The binder covered a patch of helices and loops on a DSBA-like thioredoxin domain-containing protein from Actinomycetes, where aromatic and aliphatic side chains lay among polar and charged ones.

Target: MQSTGSKTAGTTQLTYVFDAYCGWCFGFGPALTEFVRQNADSIDLSVVSGGLFTGDRVAPMSSAPYLKSANATIAAQTGAIFGDGYSQLVSDGRFVMDSTDAAIGLAALRTQDPTRALDIAKAMQTAFYRDGRSLSDPETYRAIAKSLGLDPSAAVSSLFTADSKDAARADFVRARRLGATSFPTLLFHGSDGSVVKFGSPTSTAADLTRDLKTCVRAYAVA

Starting minibinder, 91 residues: MTEKELKKEFSKETDKVIEYLVKDKGIDLEGEFDQDIFFEVMEPLTEYLEENKLSEEAKDFLYAFIYNLMTENSEVKLEGKEEFADEFLKK

Here is the predicted structure of the unmutated complex.
């Protein structure tokens, strides 16, 4: 026995890099969810915040007048349903999309159960893109935690910890080091250390499963 | 109006916007999608549309046109998935 690695034996390691304020990620969510469900016994998925609206990009929605057009394109190509609450935010224009706040939110909830990270990401995007709820508001995370059977009080208190803020920044660094220059990005980790992007924002669960099998065959022999 | 009718109605404005982005700003509208490049395009596009006092209908159309052009050119797909597998399995 030559190696005692940190990898989980017998499962394929995947990383999903997304941003809570990425409309393509919202449109991709159902296909990814079904893909993970169908392959749950064979994959181990990490969810990482990529940092779309950070630094100077943090501004009111009115500074991004392309949002209406972008959302229409995404809806047409993925079937995503942007809800009335969200559409009202777009029309008003004063809401600020801060991806650092959302990354802290994911980090805070993810520590309660890392296996629920994708469910948390989906709940965050539903809260924003369906209901128009702020991902900078602690009450949004209280509600998400309650809906997922997590501890709502711990969720809120974790938002304000150095650990959650550090984990959010670490997500941004990791996304960049993995080469995720757009969102959503789905990455396969080969046993030889290779990192391979597969799928696209419009892939079906069947497409993703086919792509995964191709990656496994190509990288099964180290 | 249909997308085809809008393209015809705003064809002059479309040509001017593309010329501005490509010639004046040096932007490669045919490159792969990158979130950083996306913002590099959308900022000057917004400035151009506001400065030239286009109607709201024209601005909505031009945003959609440029956005679709960028996403169509930059959509990441595993084209030739059989090709991908064949290349790695040809050993």
């Amino acid at each position: 026995m030559q190696s005692t690695g940190s990898k989980t034996a017998g499962t394929t390691q995947l990383t999903y890099v997304f941003d809570a304020y990425c409309g393509w990620c919202f449109g991709f969510g159902p296909a990814l969810t079904e893909f993970v469900r169908q392959n749950a016994d064979s994959i181990d998925l990490s969810v990482v915040s990529g940092g779309l609206f950070t630094g100077d990009r943090v501004a009111p929605m009115s500074s991004a007048p392309y949002l209406k057009s972008a959302n229409a394109t995404i809806a047409a190509q993925t079937g995503a349903i942007f809800g009335d609450g969200y559409s009202q935010l777009v029309s008003d224009g004063r809401f600020v999309m801060d991806s650092t706040d959302a990354a802290i939110g994911l980090a805070a909830l993810r520590t309660q159960d890392p296996t629920r990270a994708l469910d948390i990401a989906k709940a965050m995007q539903t809260a924003f893109y369906r209901d128009g709820r702020s991902l900078s508001d602690p009450e949004t995370y209280r509600a998400i935690a309650k809906s997922l059977g997590l501890d709502p009080s711990a969720a809120v208190s974790s938002l304000f910890t150095a650990d959650s803020k550090d984990a959010a920044r670490a997500d941004f660094v990791r996304a960049r080091r993995l080469g995720a220059t757009s969102f959503p990005t789905l990455l396969f980790h080969g046993s030889d250390g290779s990192v391979v992007k597969f799928g696209s924002p419009t892939s079906t669960a069947a497409d993703l499963t086919r792509d995964l099998k191709t990656c496994v065959r190509a990288y099964a022999v180290a | 109006m249909t997308e085809k009718e809008l393209k015809k109605e705003f064809s002059k404005e479309t040509d001017k916007v593309i010329e501005y982005l490509v010639k004046d700003k040096g932007i490669d509208l045919e490159g792969e999608f990158d979130q950083d490049i996306f913002f590099e395009v959308m900022e000057p596009l917004t400035e151009y549309l506001e400065e030239n006092k286009l109607s709201e209908e024209a601005k909505d159309f031009l945003y959609a046109f440029i956005y679709n052009l960028m996403t169509e050119n930059s959509e990441v797909k595993l084209e030739g998935k059989e090709e991908f597998a064949d290349e790695f399995l040809k050993k």

Every structure and effect described here was predicted by a model, and none was tested at the bench.

At the outset, the binder's second helix lay against target L52, F53, R57, P65, Y66 and the loop from T181 to F183. Its third helix reached target W24 and the stretch from P65 to T73. Each mutant was made from the best design so far, called the parent, and compared with it.

The first mutant, A64I, enlarged a third-helix alanine that only grazed target S69. With this replacement, the binder was expected to bind less tightly. No reliable bound structure emerged, although one possibility is that the branched side chain lacked room.

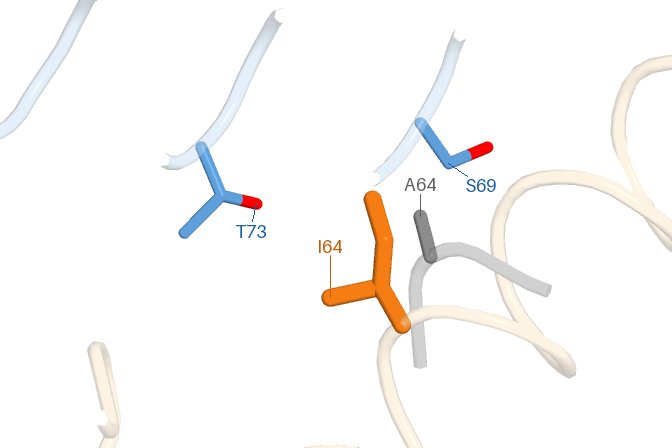
Binder A64I beside target S69 and T73, with the old side chain gray, the new one orange and target residues blue. Dashes in these pictures mark polar contacts in a single prediction; the text follows the consensus of the predictions, so the two can differ.

Y67F removed the hydroxyl from a third-helix tyrosine that hydrogen-bonded to target W24 and rested on A70 and T73. This mutant was predicted to bind more tightly, and it became the parent. The binder shifted, and the phenylalanine nestled against target W24, A70, T73 and I74. That largely nonpolar patch apparently suited a plain ring, even at the cost of a hydrogen bond.

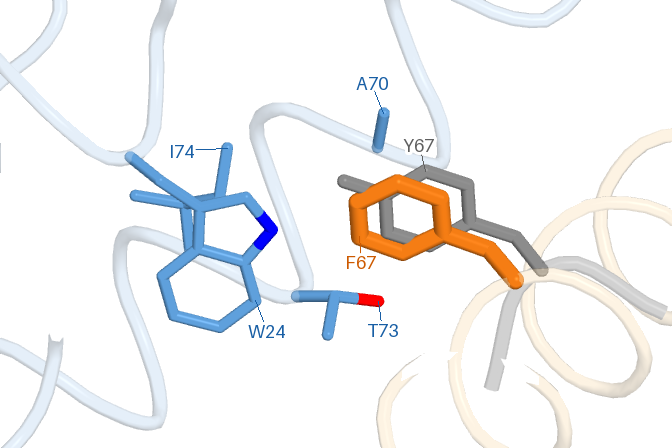
Binder Y67F with target W24, A70, T73 and I74.

The binder was next altered by Q35Y, at a second-helix glutamine that touched target L52, T181 and F183. Its predicted grip stayed about as it was, and the parent was kept. In a shifted pose, the tyrosine met target L52, S182 and F183 and preserved a backbone-to-backbone hydrogen bond with T181, seemingly an even trade.

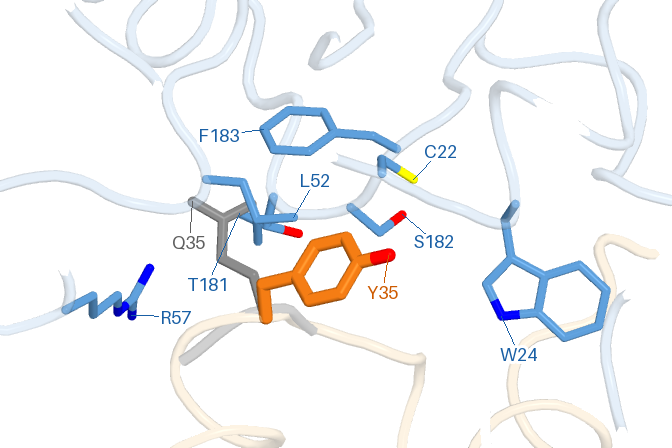
Binder Q35Y with target L52, T181, S182 and F183.

F38M, F39M, D60A and A64G came together. In the parent, F38 leaned on target Y66, and F39 on target L52, F53 and R57. Binder D60 formed a salt bridge with target K68 and a backbone hydrogen bond to S69, while A64 brushed target S69 and T73. The mutant was modelled as far less able to bind and could not be placed reliably. Trading two rigid rings for flexible chains may have undermined the packing, but no single replacement could be blamed.

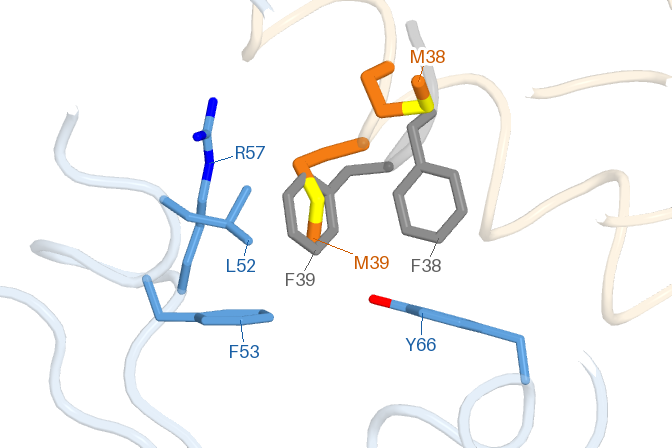
Binder F39M and F38M with target L52, F53, R57 and Y66.

F33P replaced a loop phenylalanine that lay against target S182. Taken alone, it was predicted to tighten binding, and it was carried forward. The proline made no lasting contact, but binder Q35 gained a hydrogen bond to target R57. Proline restricts the backbone, so it may have steadied the approach to the second helix.

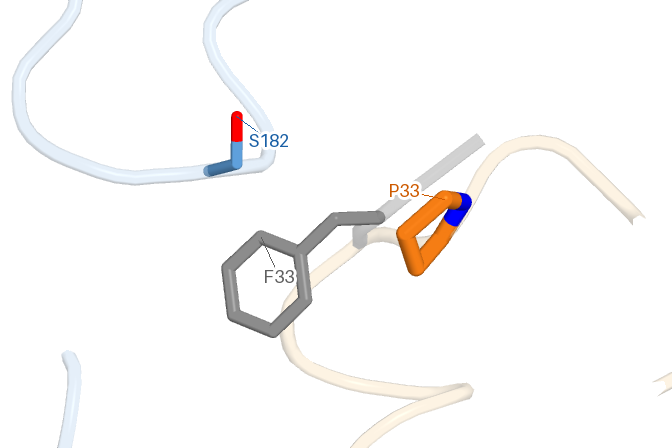
Binder F33P with target S182.

The next mutant combined F39L, D60G and F67H. Binder F39 sat on target L52, F53 and R57, D60 now only skimmed target S69, and F67 covered the patch beside target W24. Computed binding was far lower, with no dependable pose. Shrinking one hydrophobic side chain and making another polar plausibly weakened both helices' hold, though the glycine could also have mattered.

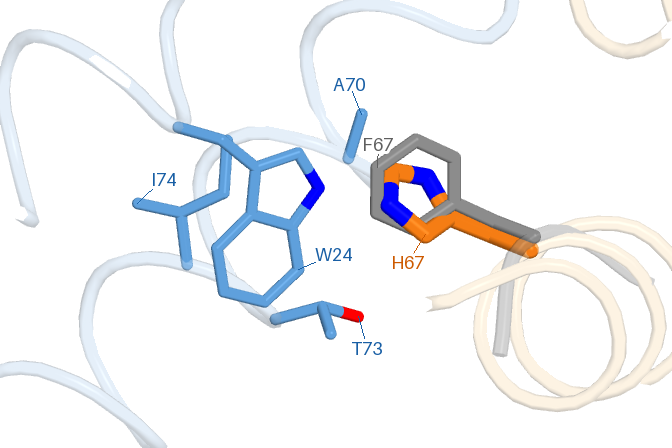
Binder F67H with target W24, A70, T73 and I74.

Q35R, F38A, T71N and E72P changed residues that respectively met target R57, T181 and F183; rested on Y66; touched W24; and formed a salt bridge with K197. With these replacements, the binder was expected to bind far less tightly. Its position was uncertain, so lost packing and repulsion between the new arginine and target R57 were only candidate explanations.

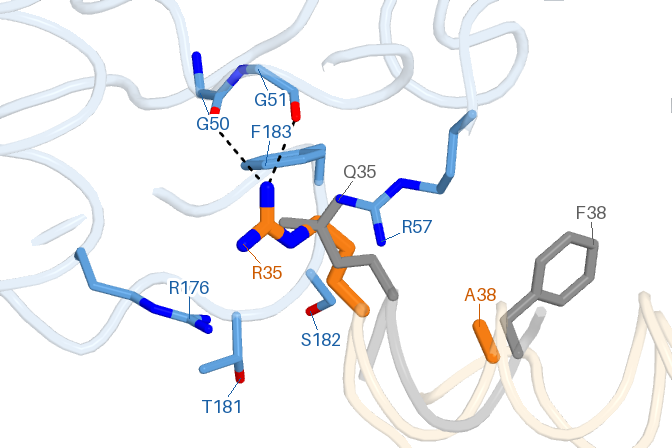
Binder Q35R and F38A with target R57, T181, S182 and F183.

F38Y added a hydroxyl to the ring lying against target Y66. This mutant was predicted to bind far less tightly than the parent. The ring still met Y66, but binder Q35 lost its hydrogen bond to target R57. Burying a hydroxyl without a partner can be costly, although the contacts did not fully explain so large a drop.

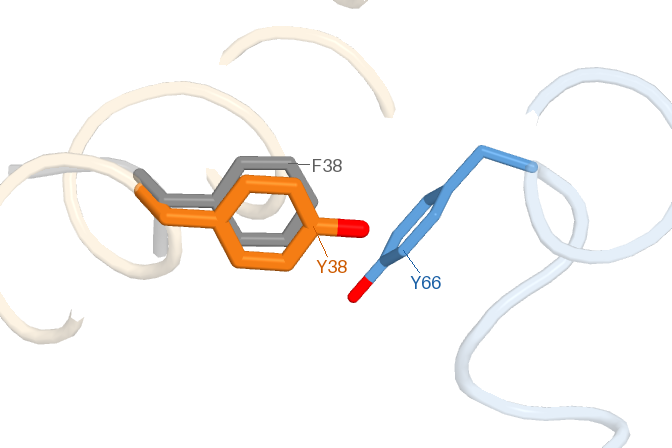
Binder F38Y with target Y66.

The binder was then altered by Y63W, at a third-helix tyrosine resting on target P65 and Y66. Its modelled grip loosened. Tryptophan kept both contacts, but binder T46 parted from target P65, suggesting that the larger ring disturbed the neighbouring packing.

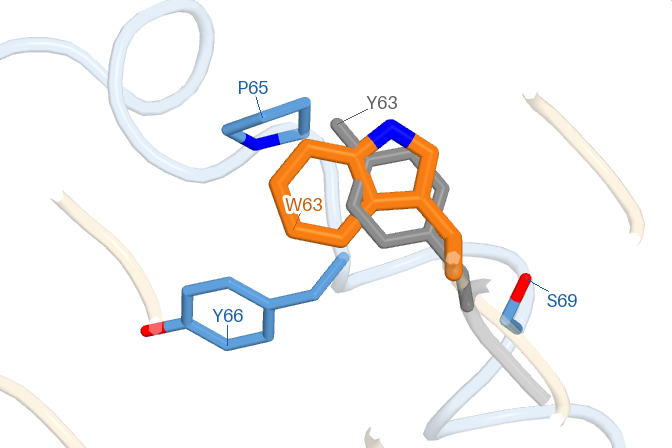
Binder Y63W with target P65, Y66 and S69.

Q35L, F39W, D60E and Y63H spanned both contact helices. The old residues respectively met target R57, T181 and F183; covered L52, F53 and R57; grazed S69; and lay on P65 and Y66. The combination was predicted to leave the binder far less able to bind, and gave no trustworthy pose. Reshaping two aromatic contacts may have spoiled the fit, but the effects could not be separated.

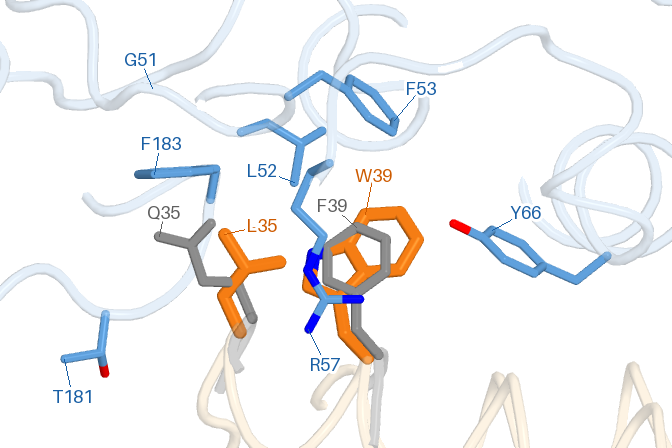
Binder Q35L and F39W with target L52, F53, R57 and F183.

D34E, Q35R and M42I followed. Binder D34 touched target T181, Q35 hydrogen-bonded to target R57 and T181, and M42 leaned on target Y66. Taken together, they were expected to weaken binding greatly, and no clear pose emerged. Arginine at position 35 again accompanied a loss, consistent with charge repulsion, though it was never tried alone.

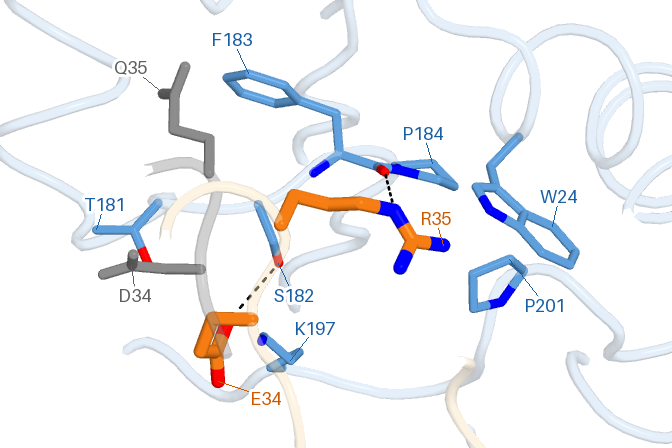
Binder Q35R and D34E with target T181, S182 and F183.

Q35I put a branched hydrocarbon in place of that same glutamine, which bonded to target R57 and T181 and touched F183. Predicted binding was higher, and this mutant became the parent. Isoleucine gave up the R57 bond, kept the backbone bond to T181 and fitted against L52 and F183, while binder N73 reached target P201. Compact nonpolar packing probably outweighed the lost polar contact, a gain the bulkier tyrosine had not delivered in an earlier parent.

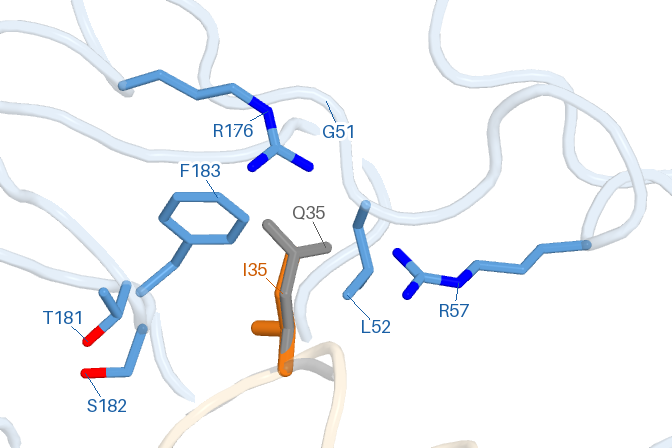
Binder Q35I with target L52, R57, T181 and F183.

P33T, D34L and Y63W were tried together. Binder P33 now made a backbone hydrogen bond to target T181, D34 brushed target T181 and S182, and Y63 lay on target P65 and Y66. With these replacements, the binder was expected to bind far less tightly. Leucine and other residues gained contacts with target S182, but the position 33 hydrogen bond vanished, and binder T46, F67 and N73 lost target P65, I74 and T202, respectively. The loop changes may have compounded the cost seen earlier for Y63W.

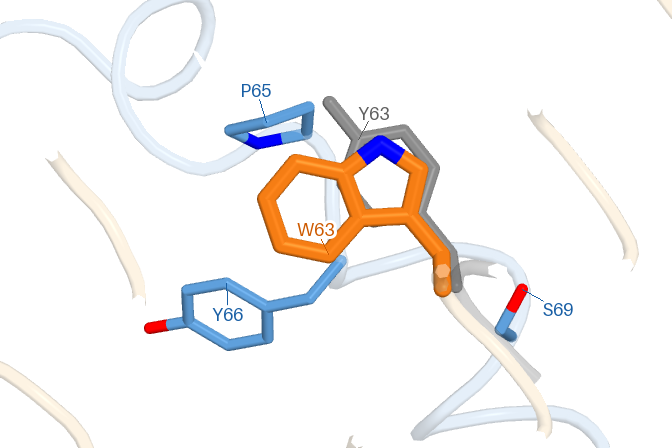
Binder Y63W with target P65, Y66 and S69.

Among P44I, E72G, E79D and K81L, only E72G affected a persistent contact, a salt bridge from a binder loop to target K197. The mutant was predicted to bind more tightly than the parent, and all four replacements were kept. None of the new residues held the target steadily, but binder I35 gained packing with target S182 and N68 with target T73, while N73 left target T202. The benefit was presumably indirect, perhaps from removing a proline within the second helix or freeing the loop.

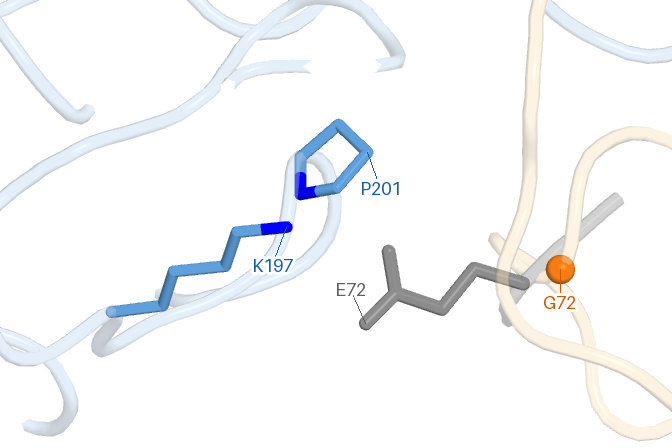
Binder E72G with target K197 and P201.

The binder was next altered by D34R, D36N, A64G and S74D. The old residues respectively touched target T181, formed a salt bridge with R57, grazed S69 and skimmed Q77. The computed grip loosened greatly. Binder R34 still met T181, but N36 offered R57 only a hydrogen bond, and binder P33 and N68 lost their bonds to target T181 and T73. Losing the charge pair and placing glycine in a helix could both have contributed.

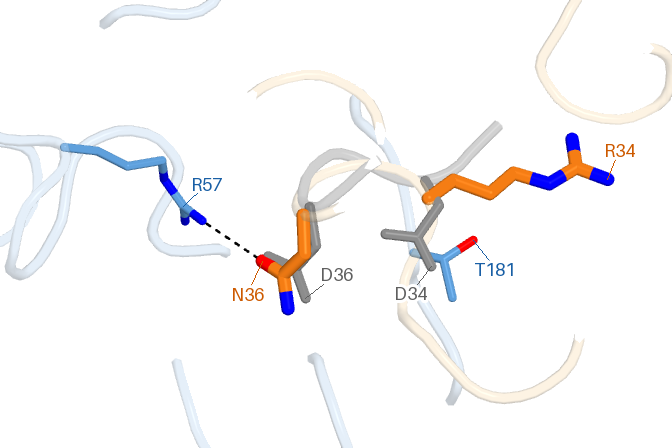
Binder D34R and D36N with target R57 and T181.

S11I and M70L replaced residues in the first and third helices that had no lasting target contact, and S74G accompanied them at the loop serine brushing target Q77. This mutant was modelled as better able to bind and became the parent. None of the new residues engaged the target steadily, and binder I35 and N73 lost target S182 and W24, respectively. The contacts did not explain the gain, which might have arisen within the binder's own fold.

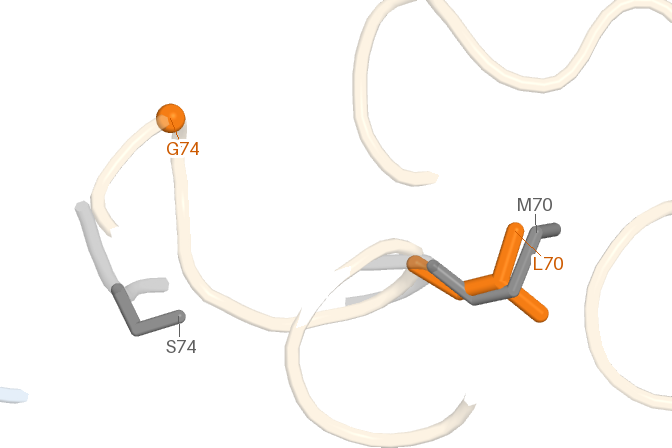
Binder S74G and M70L, with the old binder laid onto the new pose and no target residue near enough to draw.

P33S, D34L, I35E and D36Y rewrote a continuous stretch that held target T181, L52, F183 and R57. Taken together, they were predicted to weaken binding greatly. Binder E35 touched only target S182, and the other three lost steady contact. A charge at a nonpolar site and the missing R57 salt bridge were both plausible causes.

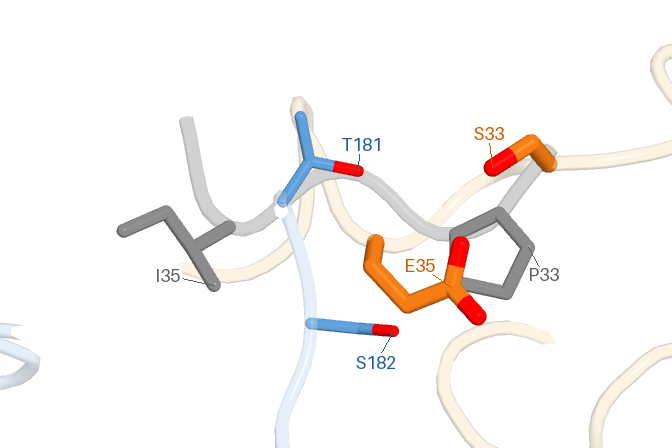
Binder I35E and P33S with target T181 and S182, the old binder laid onto the new pose.

P33Q, D34S, T71W and N73I changed two loop residues on target T181, a threonine hydrogen-bonded to W24 and an asparagine against P201. Predicted binding held about steady, so the parent stayed. Binder Q33 and W71 both bonded to target S182, W71 also reached target L52 and F183, and I73 spread across target W24, Q77, P201 and T202. However, binder T46, F67 and N68 lost target P65, I74 and Q77, respectively, which may have cancelled the gains.

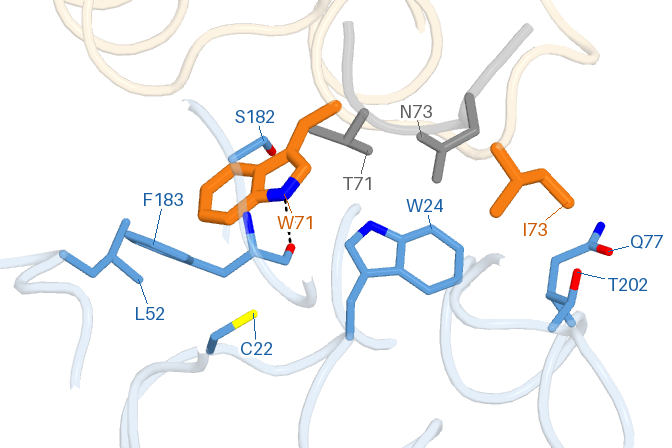
Binder T71W and N73I with target W24, L52, Q77, S182, F183 and T202.

The best design therefore carried S11I, F33P, Q35I, P44I, Y67F, M70L, E72G, S74G, E79D and K81L. It was predicted to bind far better than the starting design, with a confidently modelled interface.

Final sequence: MTEKELKKEFIKETDKVIEYLVKDKGIDLEGEPDIDIFFEVMEILTEYLEENKLSEEAKDFLYAFIFNLLTGNGEVKLDGLEEFADEFLKK

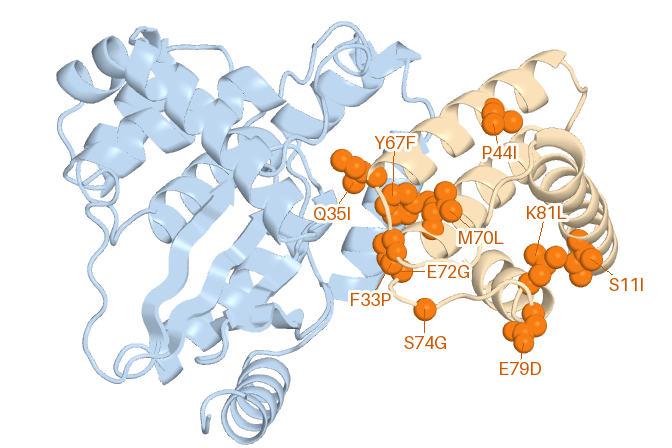
The final complex, with the target pale blue, the binder pale orange and side chains that differ from the start as orange spheres.

The predictions favored closely fitted nonpolar side chains on two binder helices: isoleucine at 35 against target L52 and F183, phenylalanine at 38 against Y66, and phenylalanine at 67 against W24, A70, T73 and I74. Binder F39, M42 and Y63 completed this core. Around it, the best design kept an acidic residue at 36 for target R57, backbone bonds from 33 and 35 to target T181, and small polar residues at 68 and 71 for target T73, Q77 and W24. Proline was preferred over phenylalanine at 33. The predictions disfavored a ring hydroxyl at 38 or 67 and extra bulk at 63 or 64. On the weaker evidence of combined replacements, they also argued against a charge at 35, losing the charge at 36, or replacing F39.